# Reading a nanobody interface on a Cna B-type domain

A lysine projects from a strand of the target, a Cna B-type domain-containing protein from Bacilli, placing a positive charge on a surface of threonines, valines and tyrosines. The binder is a nanobody. Every structure and binding effect described here is computed, and none has been measured.

Target sequence: ANGKEIVYTVTENAVEGYTTTYDKYNITNSYTPGQTSLTVTKAWDDKDNQDGKRPEAIQVQLYANDQKSGEVVTLTAANKWTHTWTGLAKKANKKDIVYTVKEVSKVEGYTTTVGTVENGNVTITNTYKPSTTSIKVNKVWKDKDNQDGLRPTSITINLLADGEVVKTETITPNADGDWSHTFTDLPEY

Starting nanobody: DVQLVESGGGLVQPGGSLRLSCAASGFTFSDYNMGWFRQAPGKEREFIGAIDKDDDTIHYAVSEKGRFTISRDNSKNTLYLQMNSLRPEDTAVYYCAADNRVAFHPKYLSDPDYWGQGTLVTVSS

Numbering runs sequentially along each chain, not by an antibody scheme. The target's lysine, Lys102, forms salt bridges with Asp52 and Asp54 in the binder's CDR2 loop. Binder Ile58 and Tyr60 pair backbone to backbone with the target strand spanning Thr112 to Val114, while CDR3 covers target Tyr63, Asp66, Val98 and Thr100.

All replacements are in the binder. Each mutant is built from and compared with the reference, meaning the best design so far.

## CDR3 around target Thr100

Q: How does the A103T mutant bind compared with the starting design?

A: It is predicted to bind more tightly. Binder Ala103 rests against target Tyr63 and makes a backbone hydrogen bond to Asp66. Threonine keeps both, adds packing against target Thr100 and Lys102, and forms new hydrogen bonds with Asp66 and Thr100. Binder Val102 also settles against Asp66. A small side chain with a hydroxyl seems well suited to this partly polar spot. A103T joins the reference.

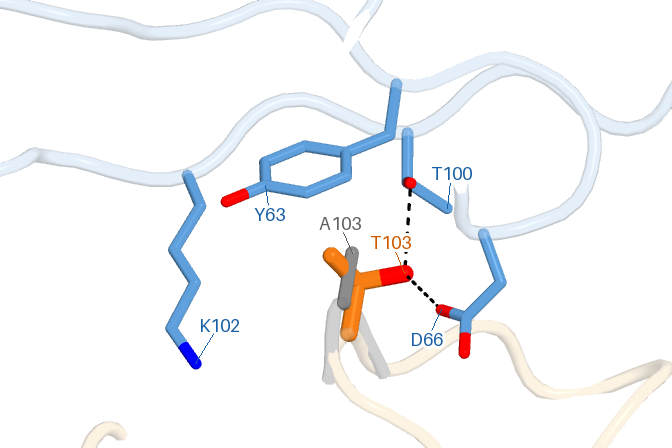
A103T, with the old side chain gray, the new one orange, and target Tyr63, Asp66, Thr100 and Lys102 blue. Each close-up shows one of several predicted models, with close polar atoms joined by dashes; some don't hold up in repeat predictions, and the text doesn't count them.

Q: What is the binding consequence of H105W?

A: Greatly reduced binding is predicted. Binder His105 lies against target Val98 and Thr100, whereas the tryptophan mutant cannot be placed reliably on the target. The larger ring may not fit, though there are no dependable new contacts to confirm this. His105 stays.

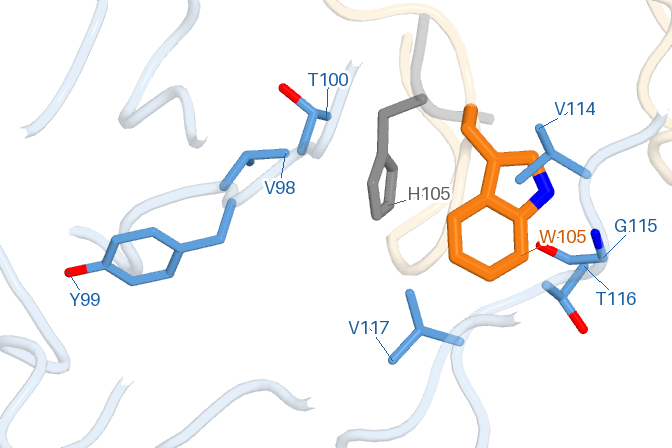
H105W laid onto the reference pose, with target Val98, Tyr99, Thr100 and Val114.

Q: Which way do T103M and H105Y together shift affinity?

A: Downward; affinity likely drops steeply. No trustworthy bound arrangement emerges. Methionine lacks the hydroxyl that binder Thr103 offers target Asp66 and Thr100, and tyrosine needs more room than histidine beside target Val98. Either could be responsible, and neither is kept.

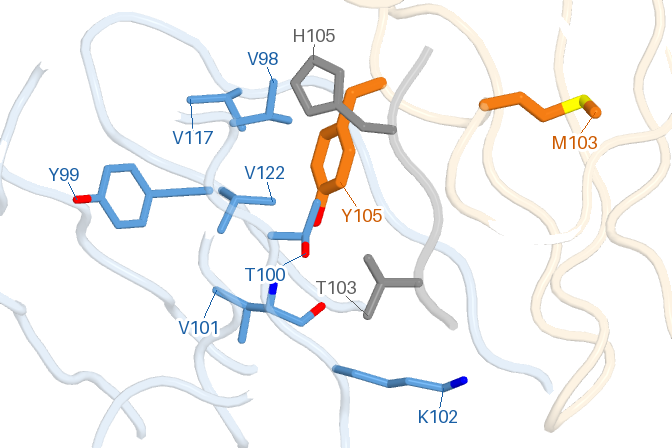
T103M and H105Y laid onto the reference pose, with target Val98, Thr100 and Lys102.

## CDR2 and CDR3 across the target's strands

Q: How does the D52Q and Y108N mutant compare with the reference?

A: It is expected to bind more weakly. Neutral Gln52 loses the salt bridge to target Lys102 and only grazes it. Binder Tyr108 packs against target Asp66 and Val98 and hydrogen-bonds to the Asp66 backbone, but the shorter asparagine scarcely reaches Val98. Binder Val62 gains contact with target Thr116, apparently too little compensation. The reference stands.

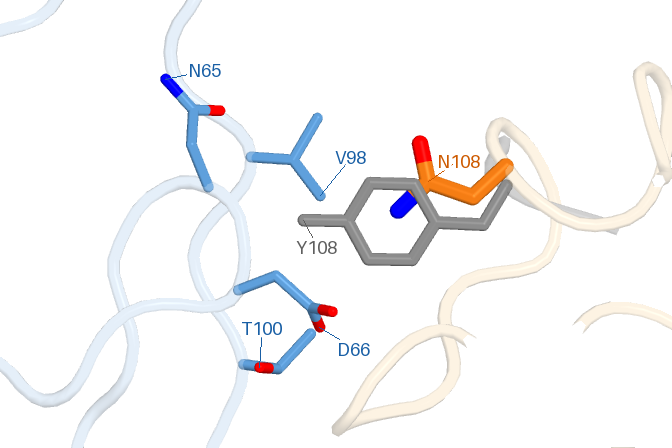
Y108N with target Asn65, Asp66, Val98 and Thr100.

Q: What do T57I and H59Y do to binding?

A: They reduce it, according to the prediction. Binder Thr57 touches target Thr112 and Val114, while isoleucine holds only Thr112. Tyr59 meets Val114 as histidine does. Farther away, binder Thr103 loses its packing against target Lys102, so extra bulk in CDR2 may shift the overall fit. Both replacements are set aside.

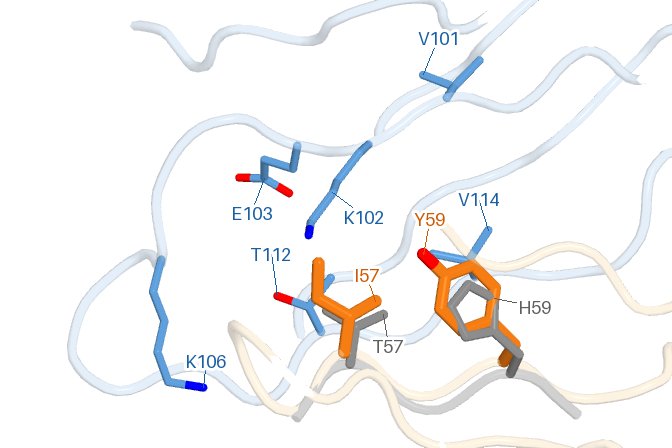
T57I and H59Y with target Lys102, Thr112 and Val114.

Q: In which direction do R101K and F104M move affinity?

A: Upward; affinity likely rises. Binder Lys101 leans on target Asp66 as arginine does, keeping a positive charge near the acid. Met104, like phenylalanine, only brushes target Thr100. These contacts do not explain the gain or show which replacement supplies it. Both enter the reference.

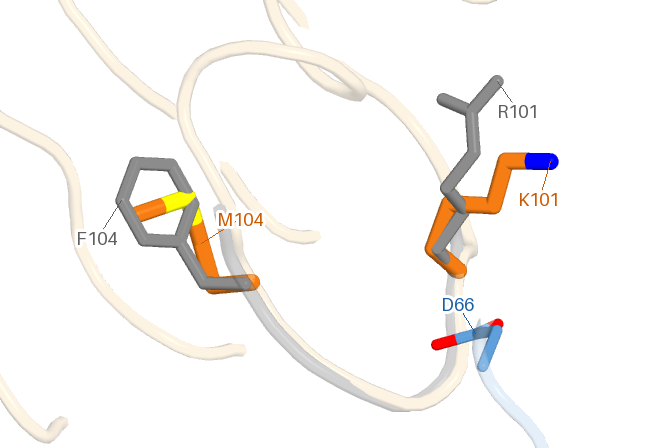
R101K and F104M with target Asp66.

Q: How well does the D52E and T103H mutant bind relative to the reference?

A: It is predicted to bind far more weakly. Glu52 keeps the salt bridge to target Lys102, but binder Asp54 cedes its own bridge to binder Asp55, and binder Thr57 loses target Val114. His103 retains the backbone bond to Asp66 and packing with Tyr63 and Lys102, yet loses the side-chain bonds to target Asp66 and Thr100 and the packing on Thr100. Both the rearranged acids and the missing hydroxyl may contribute. Neither replacement is kept.

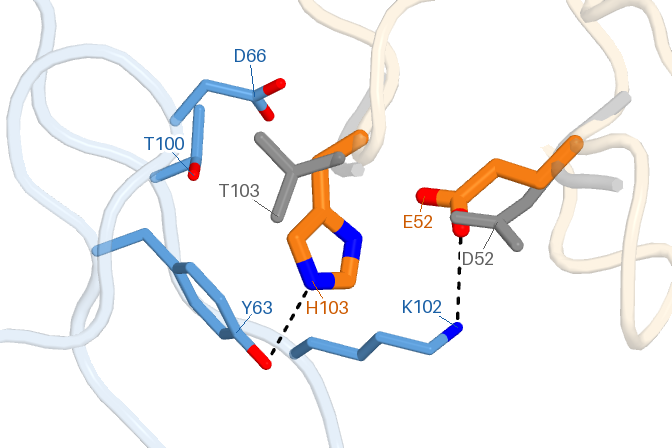
T103H and D52E with target Tyr63, Asp66, Thr100 and Lys102.

Q: What follows for binding from D52Y with T103D?

A: Sharply reduced binding is computed, with no dependable complex to inspect. Tyrosine removes a charge that pairs with target Lys102, while aspartate would put a negative charge where binder Thr103 bonds to target Asp66. Lost attraction and new repulsion are both plausible. The reference is unchanged.

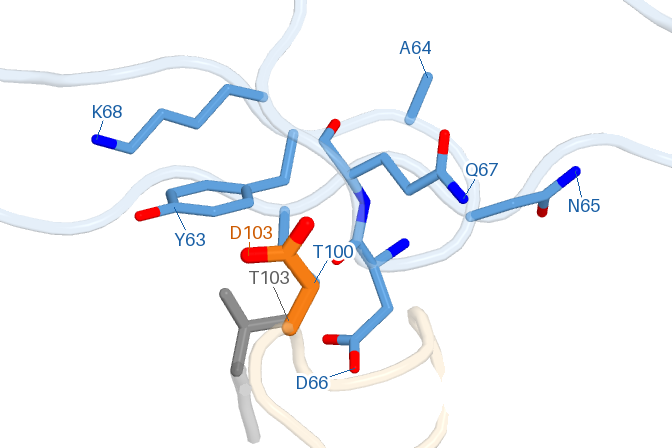
T103D laid onto the reference pose, with target Tyr63, Asp66 and Thr100.

Q: Where do T57M and Y108V take affinity?

A: Downward; a large drop is likely. In the reference, binder Thr57 lies along target Thr112, Thr113 and Val114, and binder Tyr108 spans Asp66 and Val98. The mutant's position is uncertain. Methionine may be too long for its place, or valine too short to stand in for the ring. Neither carries forward.

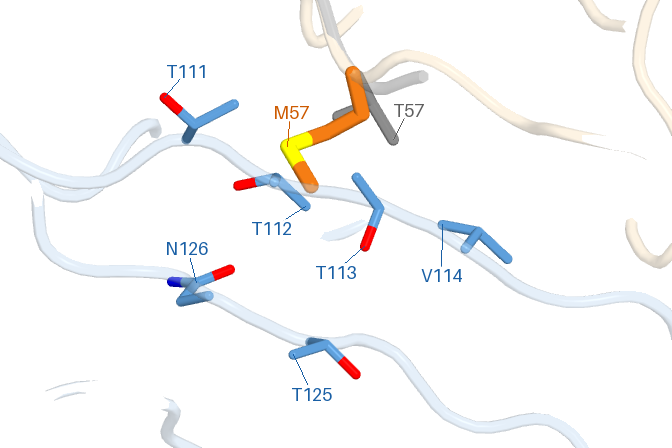
T57M laid onto the reference pose, with target Thr112, Thr113 and Val114.

Q: How does the I58P and K101R mutant bind, set against the reference?

A: It is expected to bind much more weakly, and it finds no convincing placement. Binder Ile58 makes backbone hydrogen bonds with target Thr112 and Val114. Proline has no backbone NH and tends to disrupt strand pairing. It is the likelier cause, since Arg101 already sits against target Asp66 in the starting design. The reference stands.

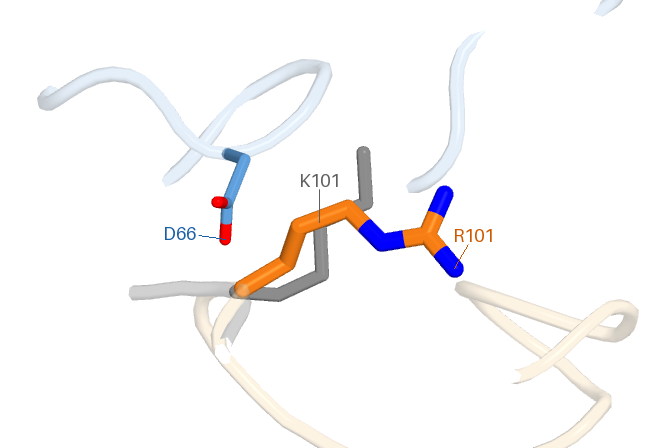
K101R laid onto the reference pose, with target Asp66.

Q: What is the effect on binding of T103Y with Y108K?

A: Much reduced binding is predicted, and the bound geometry is unresolved. Tyrosine may crowd the space binder Thr103 fills among target Tyr63, Thr100 and Lys102. Lysine could attract target Asp66, but lacks the flat ring that binder Tyr108 lays against Asp66 and Val98. Both are dropped.

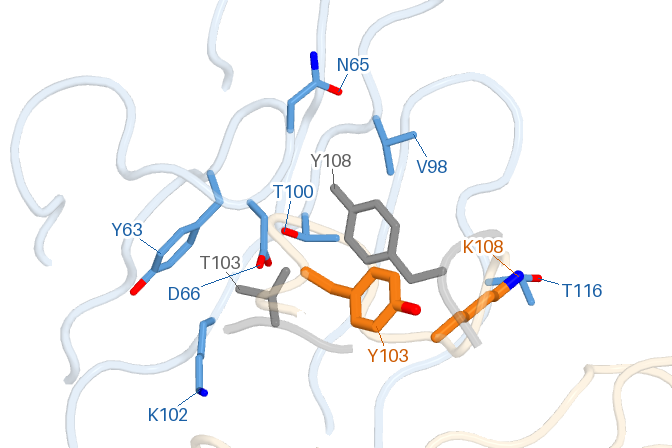
T103Y and Y108K laid onto the reference pose, with target Tyr63, Asp66, Val98, Thr100 and Lys102.

## The rim and the surroundings of target Lys102

Q: Which way does affinity move with M104I and P112A?

A: Upward; affinity is expected to rise. Binder Ile104 only skims target Thr100, as methionine does, and binder position 112 has no persistent target contact as either proline or alanine. Binder Asp54 even loses packing against target Lys102, though its salt bridge remains. The contacts leave the gain unexplained; a change in CDR3 shape or flexibility is one possibility. Both replacements join the reference.

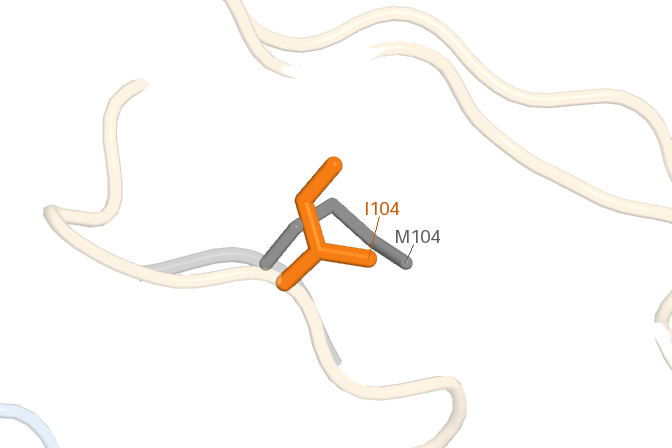
M104I, with no target residue near enough to be drawn.

Q: How does the D54T and D56E mutant bind compared with the reference?

A: It is predicted to bind about as well. Thr54 trades the salt bridge with target Lys102 for a hydrogen bond, and Glu56, like aspartate, hardly meets target Thr112. The charge at 54 seems dispensable, perhaps because binder Asp52 remains. The reference does not change.

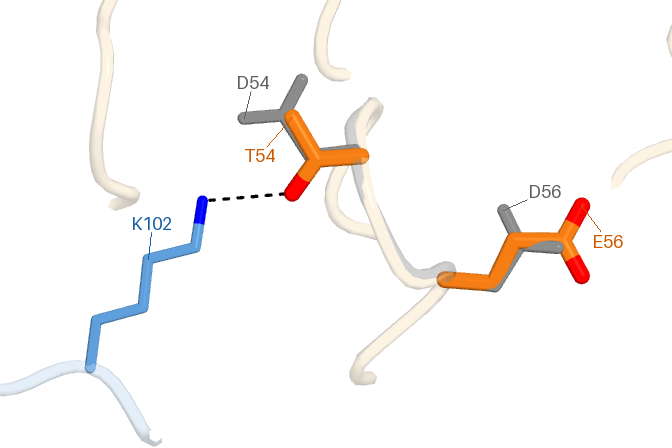
D54T and D56E with target Lys102.

Q: What do K101R and V102T mean for binding?

A: Essentially unaltered binding is computed. Arg101 takes over lysine's contact with target Asp66. Binder Thr102, similar in shape to valine, keeps the packing against target Tyr63 and the backbone bonds to Asp66 and Lys102, losing only the packing against Asp66. Neither replacement is adopted.

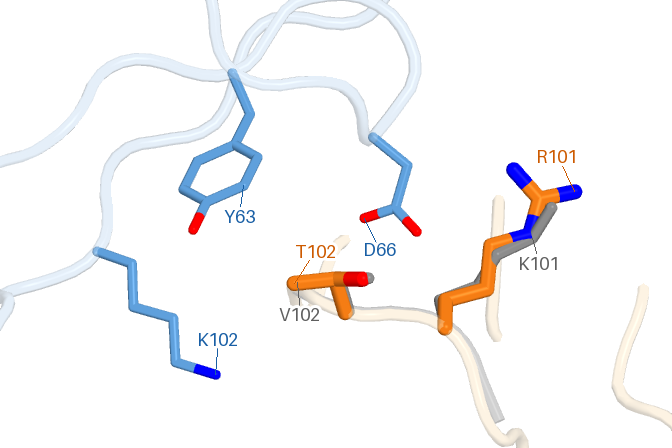
V102T and K101R with target Tyr63, Asp66 and Lys102.

## The target loops at Asp66 and Val98

Q: In which direction do T103V and Y108T shift affinity?

A: Downward; affinity likely drops. Val103 packs against target Tyr63, Asp66, Thr100 and Lys102 and keeps its backbone bond, but cannot make threonine's side-chain hydrogen bonds. Thr108 gives up tyrosine's hold on target Asp66 and barely reaches Val98. Either loss could matter, and the reference stays.

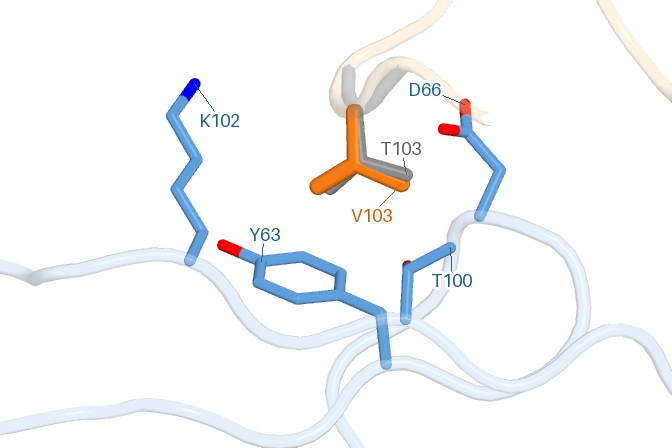
T103V with target Tyr63, Asp66, Thr100 and Lys102.

Q: How does the D54Y and Y108F mutant compare with the reference in binding?

A: Its modelled binding is about the same. Tyr54 packs against target Lys102 in place of the salt bridge. Phe108 loses the bond to the target's Asp66 backbone, but still covers Asp66 and Val98 and adds Asn65. Binder Val102 loses its backbone bond to Lys102, while binder Phe47 gains contact with target Thr116, and binder Tyr60 with Val114 and Gly115. New packing may offset the lost polar contacts. The reference is retained.

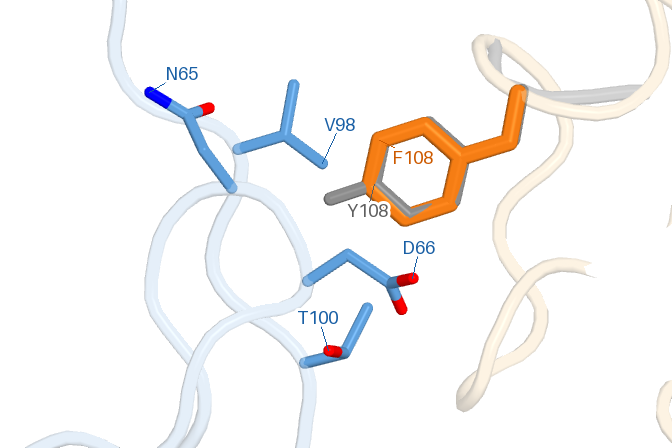
Y108F with target Asn65, Asp66, Val98 and Thr100.

Q: What is the binding consequence of I58V with Y108E?

A: Reduced binding is predicted. Val58 preserves the backbone pairing with target Thr112 and Val114. Glu108 still touches target Val98 but loses tyrosine's contacts with Asp66, whose like charge may repel it. That points to Y108E, although the pair does not isolate it. Neither is kept.

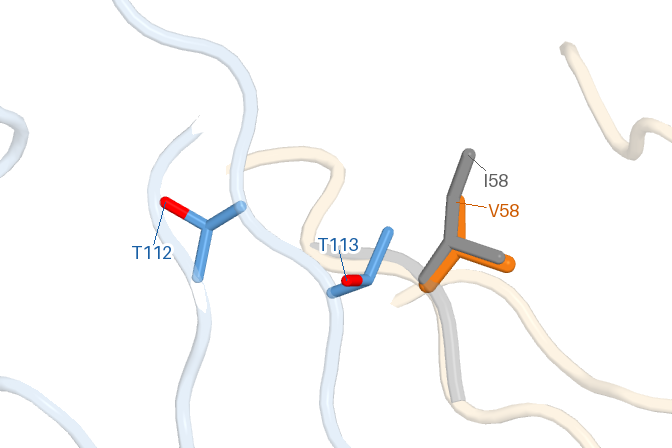
I58V with target Thr112 and Thr113.

## The whole interface

The best design overall carries R101K, A103T, F104I and P112A relative to the start. It is predicted to bind far better than the starting nanobody, with a confidently modelled interface.

Final nanobody: DVQLVESGGGLVQPGGSLRLSCAASGFTFSDYNMGWFRQAPGKEREFIGAIDKDDDTIHYAVSEKGRFTISRDNSKNTLYLQMNSLRPEDTAVYYCAADNKVTIHPKYLSDADYWGQGTLVTVSS

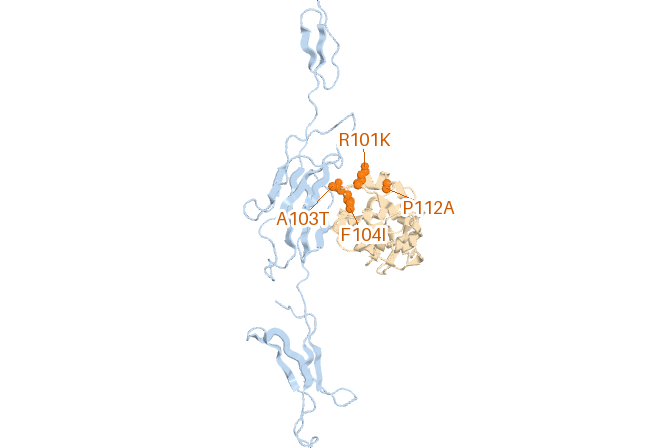
The final complex, with the target pale blue, the binder pale orange and the side chains that differ from the start as orange spheres.

In CDR3, the predictions favor threonine at binder position 103, small enough to sit against target Tyr63 and able to hydrogen-bond with Asp66 and Thr100. It is the only gain traced to a single replacement. They also favor histidine at 105 and an aromatic ring at 108, where the hydroxyl appears optional. Lysine or arginine at 101 and valine or threonine at 102 maintain the neighboring contacts. Ile104 and Ala112 are favored as a pair, despite having little contact with the target.

Around CDR2, the predictions favor keeping binder Asp52 opposite target Lys102, Thr57 and His59 along the target strand, and the backbone pairing at binder positions 58 and 60. Position 54 is more permissive.

The predictions argue directly against tryptophan at binder position 105. With less certainty, because these replacements come in pairs, they also disfavor proline at 58, added bulk at 57, any departure from aspartate at 52, a bulky, acidic or purely nonpolar side chain at 103, and loss of the ring at 108.